The target is a DUF3303 domain-containing protein from Streptomycetaceae.

Target sequence: MRVLLTVQMDTEKANKAITGKTLAHTMKSVFERIKPEAAYFGTKDGMRTAYVVFELDEPSDIPTVAEPFFQDLGAKVTFMPVMNFDEVQAGLQKVGAS

Starting binder sequence: SELSAREIAERFLRVGEEYGVPSLQSEETKENLREAVEVIEEEDVELSTRGKVDIIAFILLFIGVPEDEEEKFNEVFERVKEEV

Structure prediction before any mutation:
Amino acid sequence: MRVLLTVQMDTEKANKAITGKTLAHTMKSVFERIKPEAAYFGTKDGMRTAYVVFELDEPSDIPTVAEPFFQDLGAKVTFMPVMNFDEVQAGLQKVGAS
Amino acid sequence: SELSAREIAERFLRVGEEYGVPSLQSEETKENLREAVEVIEEEDVELSTRGKVDIIAFILLFIGVPEDEEEKFNEVFERVKEEV
Repeated sequence: MRVLLTVQMDTEKANKAITGKTLAHTMKSVFERIKPEAAYFGTKDGMRTAYVVFELDEPSDIPTVAEPFFQDLGAKVTFMPVMNFDEVQAGLQKVGAS
Repeated sequence: SELSAREIAERFLRVGEEYGVPSLQSEETKENLREAVEVIEEEDVELSTRGKVDIIAFILLFIGVPEDEEEKFNEVFERVKEEV
């Protein structure tokens, strides 16, 4: 299932608690696992936020993605199911098939 | 061909200077980036060029790109993605 991962970041926690080595270990483990389709960066609620689109195979994979961000980076993490245009069209065809 | 994490990090720093992203020019950011590159290069697990770009972009944003530099940082990120 395609999901939008949102990671809201605490800048001061990164500066005080996490070195470049720690961030690299965390991010390498996560991104190699999820192999993002796309990544974007912006703001949400006045906080720096990463937006990452990837394929979530099973709900049980959520902790493997979220826990590194929680424990190592202190981030606020959300997962939201999303569709590309073709997937919206396929869904609407199912609605009309009755 | 795959690019090394060091080559990708150097591209971020070069393009960051070009686009005027001051946080990417700080000594603290450069040191943290060097440490991250060392980890990315040391492990057995193979990462694609795009995987390395994404990891380095996330690290740079988390380490200390302030909110008022984010729009330019995203332009730097897009430019580095286009180069690789």

Every structure and binding outcome here is a computational prediction, not a measurement.

## Variant 1: N74D/E78R

Introduced into the starting binder, our first reference, N74D/E78R lowers the predicted affinity. Binder N74 lies against target F41 and hydrogen-bonds to its backbone, while E78 only grazes target Y40. The variant cannot be placed reliably, so any cost of charging position 74 is conjecture.

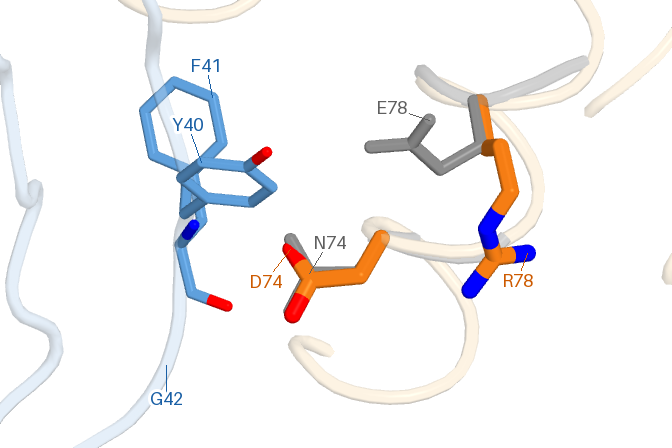
N74D/E78R laid onto the earlier pose near target Y40, F41 and G42, with old side chains gray, new ones orange and target residues blue. Here and below, any dashes link polar atoms that lie close in one sampled model; the description keeps to bonds found in a majority of the models.

## Variant 2: V39A/F62S/V65G

Versus the reference, V39A/F62S/V65G is predicted to be a much weaker binder. Binder V39 rests on target K21, A24 and H25, F62 sits among target M9, A14, I18, L23 and L73, and the V65 backbone bonds to target R48. No dependable pose emerges, plausibly because so much nonpolar bulk goes at once.

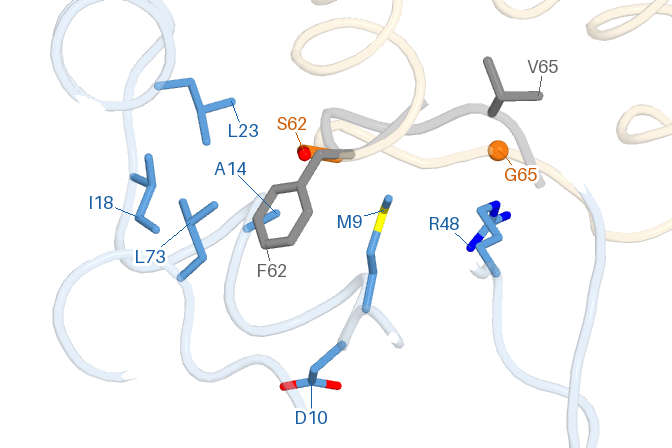
F62S/V65G laid onto the earlier pose near target M9, I18, L23 and R48.

## Variant 3: P22K/E27P/L61F

It would seem that P22K/E27P/L61F leaves computed affinity much higher. Binder positions 22 and 27 make no lasting target contact before or after. In helix 3, F61 keeps the leucine's contacts with target F41 and R48, trading M9 for G42 and T49, and neighbouring F62 gains target R48, T49 and A50. A broad ring may cover these strands better, though its contribution is not isolated. This variant becomes the reference.

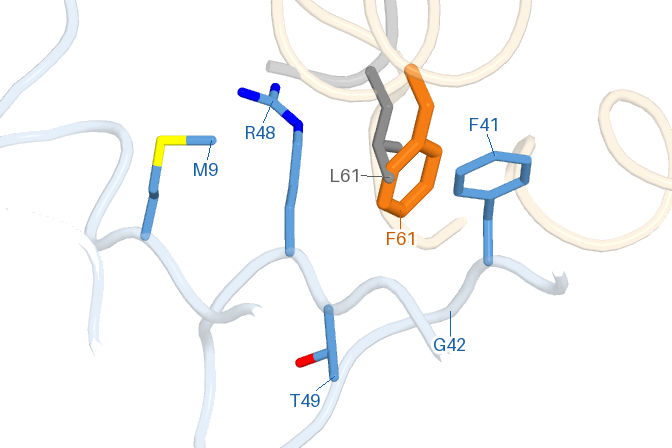
L61F with target M9, F41, G42, R48 and T49.

## Variant 4: V39A/E67L

Edited by V39A/E67L, the binder is expected to bind far less strongly. Alanine at 39, in helix 2, loses target A24 and a backbone bond to K28, and binder N32 lets go of target G20. L67 merely brushes target T43, where glutamate packed. Helix 2 may need valine's bulk to stay seated.

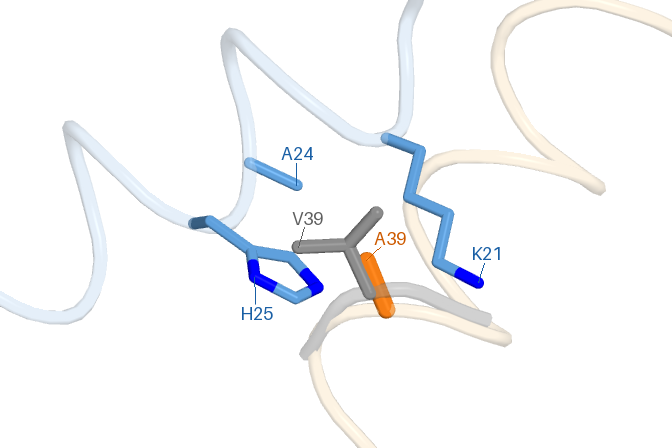
V39A with target K21, A24 and H25.

## Variant 5: V45S/D54F

Introduced together, V45S/D54F improves the predicted affinity. Binder D54 touches only target F31, whereas F54 also spreads across P36, E37, A38 and A39. Loop residue 45 loosens its contact with target E32. The likely benefit is an aromatic ring replacing a charge on a largely nonpolar patch. Both edits carry forward.

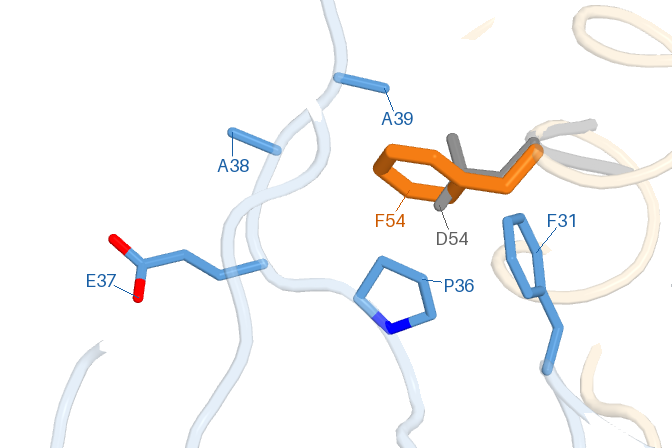
D54F with target F31 and P36 through A39.

## Variant 6: F54Y/E70D

Versus the reference, F54Y/E70D is modelled as an about equally good binder. Y54 keeps most of the ring's contacts, losing target E37. The shorter D70 exchanges hydrogen bonds to target T43 for a salt bridge with R48. Both edits may be tolerated, or their effects may cancel. The reference stays.

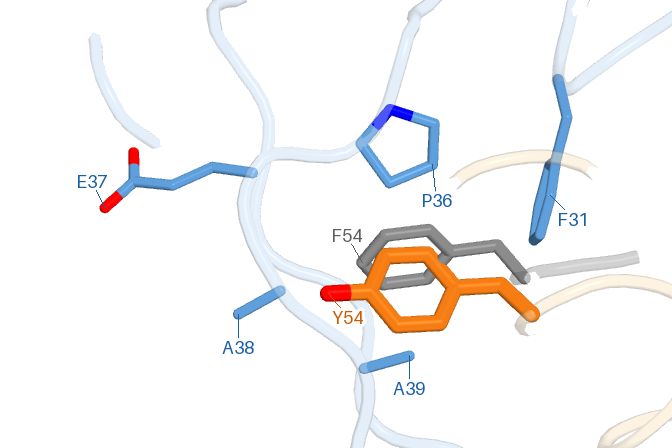
F54Y with target F31 and P36 through A39.

## Variant 7: F58M/E67L

F58M/E67L appears to leave predicted affinity lower. M58 keeps target M27, F41 and A50, swapping V7 for F31 and V52. L67 still touches target T43, but binder E70 loses a hydrogen bond there. E67L also features in variant 4, so methionine may not be the cause.

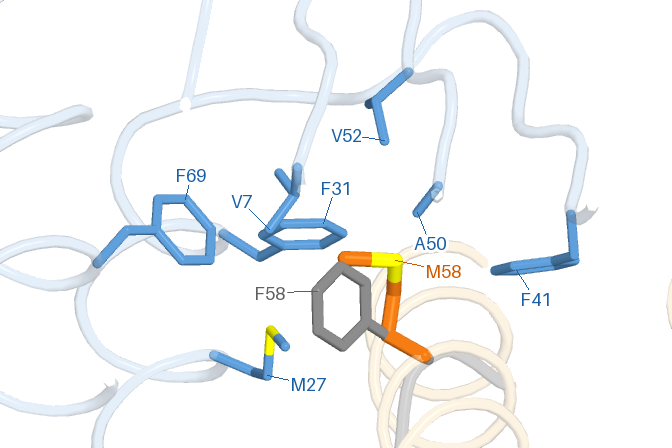
F58M with target V7, M27, F31, F41, A50 and V52.

## Variant 8: L47F/F54P

With L47F/F54P, the binder is expected to bind much less strongly. Binder F47 adds target K28 and F31 to its E32 contact, but P54 abandons the target's P36–A39 stretch. Proline removes the ring and may distort helix 3, which could also explain why binder R50 loses its bond to target E37.

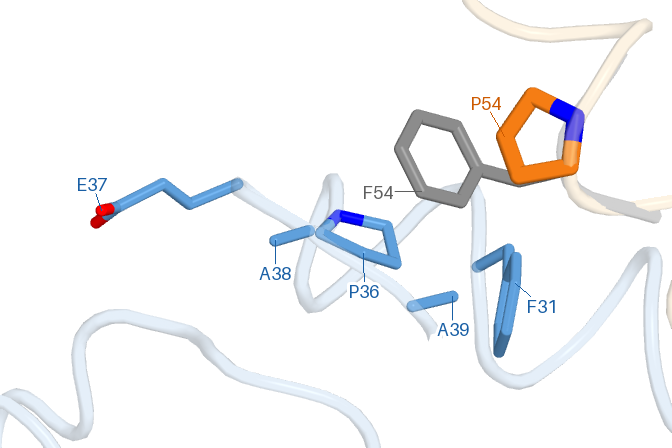
F54P with target F31 and P36 through A39.

## Variant 9: A36H/N74S

Introducing A36H/N74S severely compromises the computed affinity, and no reliable pose is found. Binder A36 sits against target G20, where histidine may be too bulky. Serine may be too short to keep N74's bond to the target F41 backbone.

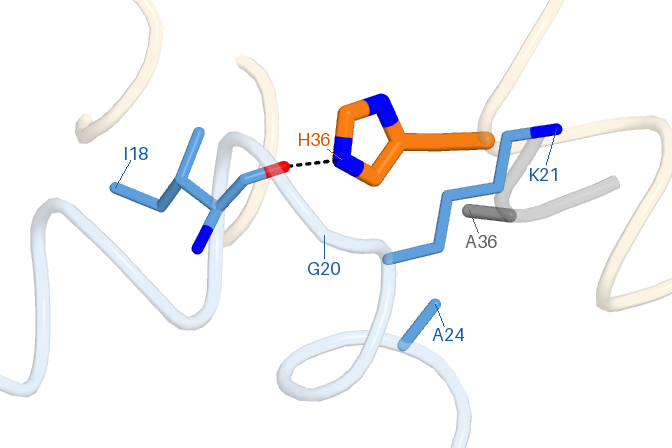
A36H near target I18, G20, K21 and A24.

## Variant 10: F54N/F77I

Against the reference, F54N/F77I is predicted to be far weaker. N54 retains only target F31 and A39, and I77, in helix 4, keeps target F41 but loses A39. Hydrogen bonds from binder R50 and E70 also disappear. Removing both rings probably leaves the target's strand poorly covered.

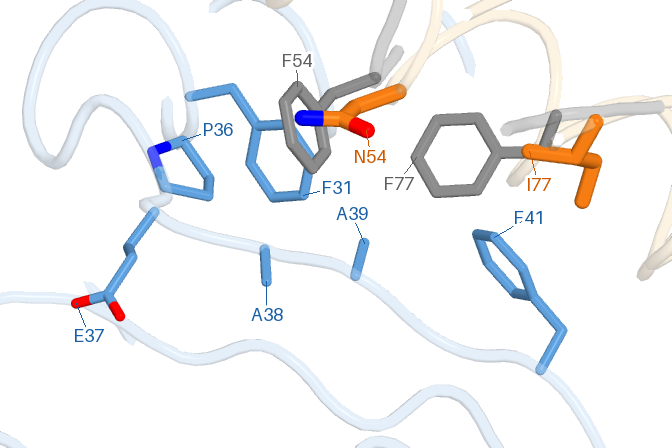
F54N/F77I with target F31, P36 through A39, and F41.

## Variant 11: L47A/F54E/I59T

It would seem that L47A/F54E/I59T leaves modelled affinity lower. A47 scarcely reaches target E32, E54 holds only target F31 and P36, and T59 trades target A24 for G20 while keeping L23. Polar side chains at 54 and 59 probably suit these nonpolar surfaces less well.

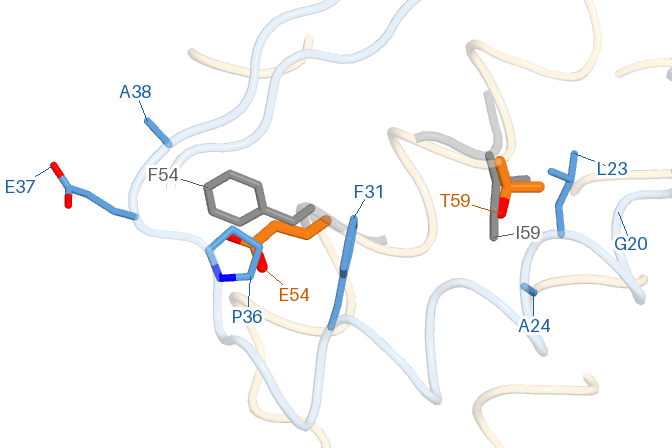
F54E/I59T with target G20, L23, A24, F31 and P36 through A38.

## Variant 12: I55R/I63S

Edited by I55R/I63S, the binder is predicted to bind far less strongly. R55 keeps target M27 and F31 and adds K28, while position 63 is marginal before and after. The contacts explain little, although a positive charge between nonpolar residues and a lysine could be costly.

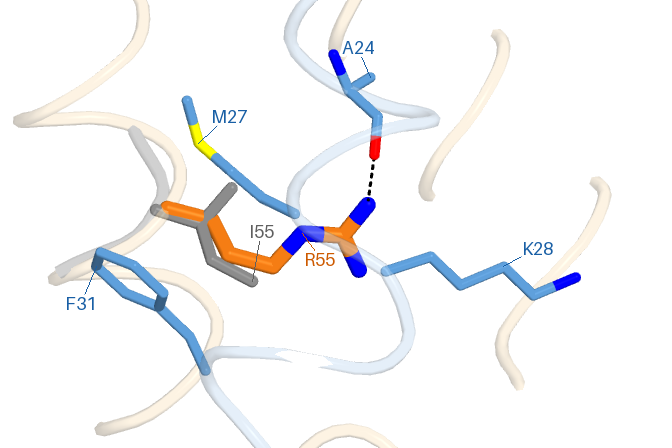
I55R with target A24, M27, K28 and F31.

## Variant 13: F58Y/V65I/E70K

F58Y/V65I/E70K gives a sharply reduced predicted affinity. Y58 hydrogen-bonds to the backbone of target Y40 and Y51. However, I65 loses the backbone bond to target R48, K70 loses target G42 and T43, and binder F61 slips off G42 and R48. The new bonds seem unable to offset these losses, and lysine may be repelled by target R48.

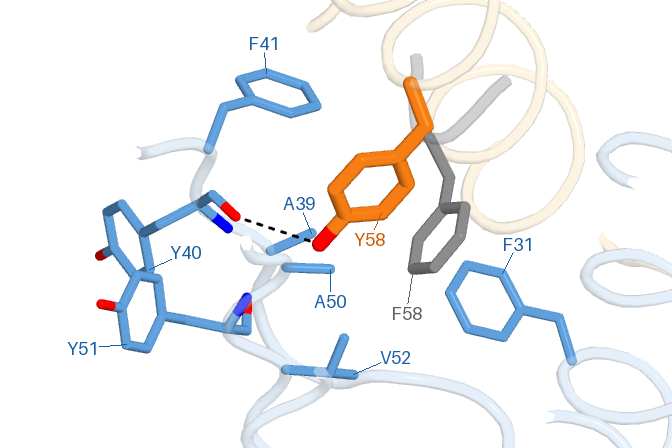
F58Y with target F31, Y40, F41, A50 and Y51.

## Variant 14: L47A/G51T

Versus the reference, L47A/G51T is computed to be the stronger binder. A47 still touches target E32, and T51 reaches target F31, where glycine made no steady contact. Binder R50 gains a bond to the target P36 backbone. Threonine may fill a gap and stiffen helix 3, though it is not tested alone. This is the new reference.

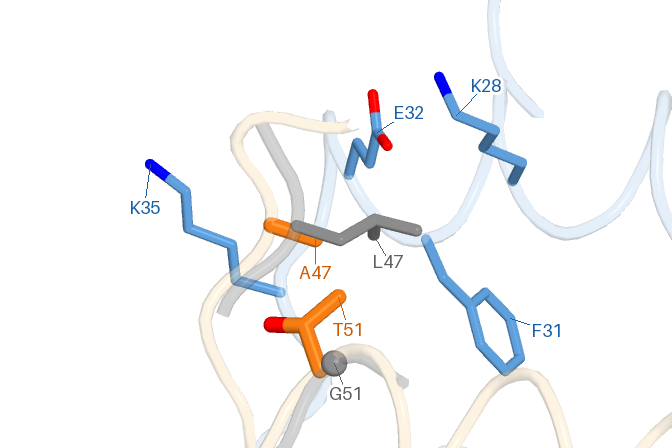
L47A/G51T with target K28, F31, E32 and K35.

## Variant 15: F54L/I55L

F54L/I55L appears to leave predicted affinity much lower. L55 touches the same target residues as isoleucine, but L54 loses target E37 and A39, and binder R50 loses its bond to target P36. Hydrophobicity alone seems insufficient at 54, although the altered branching at 55 could also matter.

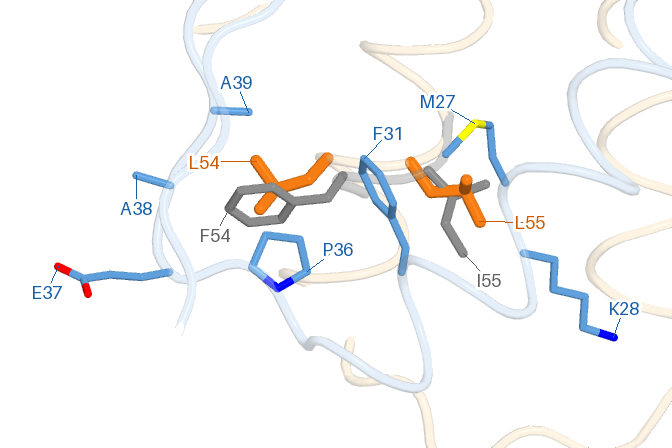
F54L/I55L with target M27, K28, F31 and P36 through A39.

## Variant 16: N32A/F61V/F77H

With N32A/F61V/F77H, the binder is expected to bind much more weakly. A32 cannot make asparagine's hydrogen bond to target G20. V61 no longer covers target G42 and T49, and H77 only skims target A39 and F41. With several parts of the interface thinning together, no single edit can be blamed.

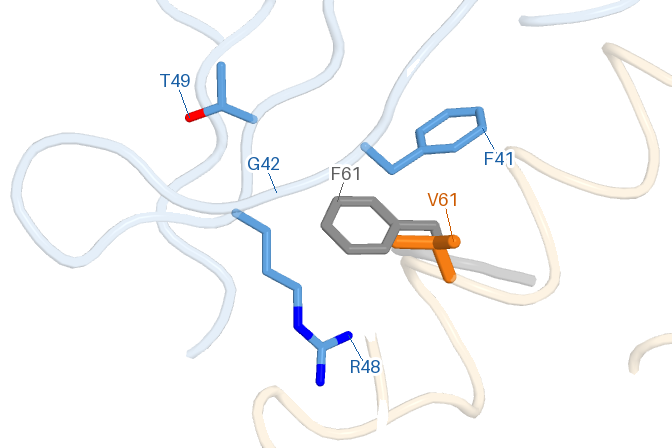
F61V with target F41, G42, R48 and T49.

## Variant 17: E43L/F77D

Introduced into the binder, E43L/F77D greatly reduces the modelled affinity. L43 stays against target H25 and K28 but loses the hydrogen bond to H25. D77 loses target A39 and hardly meets F41. A small charged group is probably a poor substitute for a ring there.

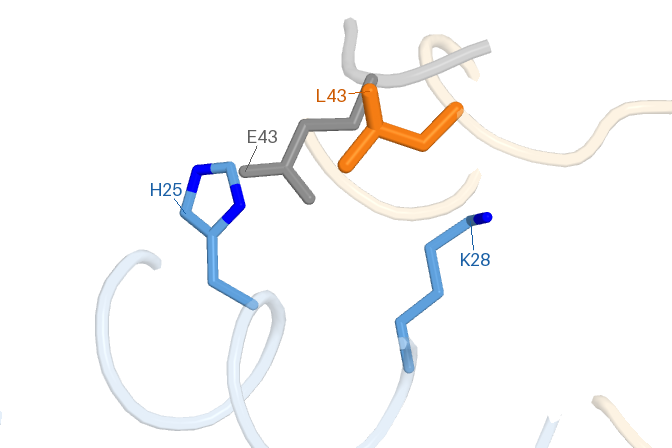
E43L with target H25 and K28.

## Variant 18: R50K/F58A

Versus the reference, R50K/F58A is predicted to bind about equally well. K50 loses arginine's bonds to the backbone of target P36 and E37, and A58 loses target V7, M9 and A50. Binder I59 and F62 both gain target M27, which may compensate, but the contacts do not fully explain this tolerance. The reference stays.

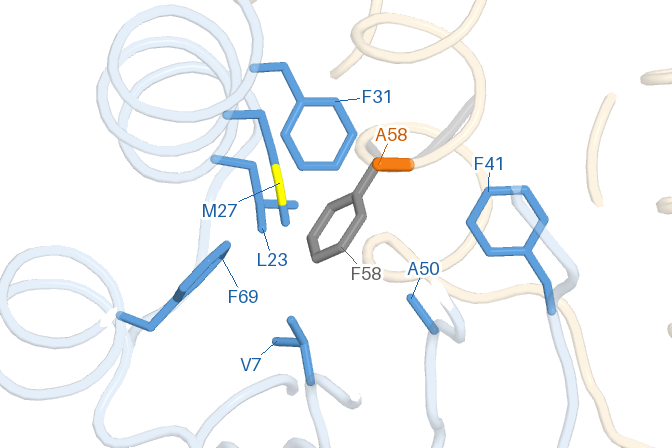
F58A with target V7, L23, M27, F31, F41 and A50.

## The final design

The best design is variant 14, carrying P22K/E27P/V45S/L47A/G51T/D54F/L61F. Its interface is modelled with confidence, and its predicted binding is far better than the starting binder's.

Final sequence: SELSAREIAERFLRVGEEYGVKSLQSPETKENLREAVEVIEEEDSEASTRTKVFIIAFILFFIGVPEDEEEKFNEVFERVKEEV

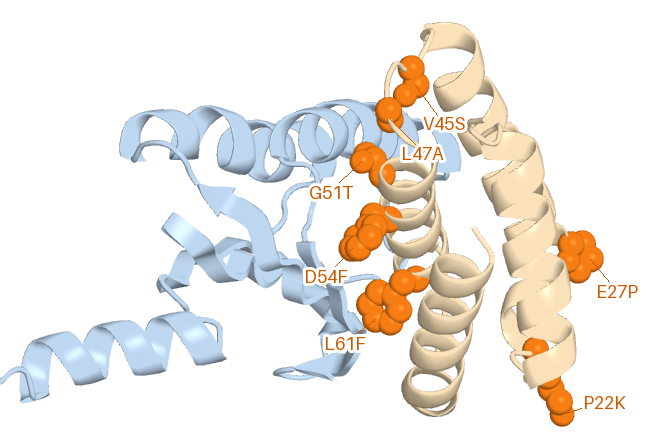
The final complex, with the target pale blue, the binder pale orange and side chains changed from the start as orange spheres.

## What this target wants

The predictions favor a largely nonpolar helix 3 lying between the target's helix and strands. Binder position 54 suits phenylalanine, or apparently tyrosine, over target F31 and P36–A39. Phenylalanines at 61 and 62 cover the strands around target F41 and R48–A50, and F77 in helix 4 covers target A39 and F41. Isoleucines at 55 and 59, with T51, meet the target's helix from L23 to F31. F58 makes broad contact, yet alanine is tolerated there alongside R50K.

Around this core, the models favor small A36 at target G20 and V39 at target A24. They also favor polar partners: binder N32 for target G20, E43 for H25, N74 for the F41 backbone, and an acid at 70 for T43 or R48.

They disfavor non-aromatic residues at 54, losing the rings at 61, 62 or 77, positive charge at 55 or 70, and leucine at 67. Every variant combines edits, so these single-position preferences remain inferences.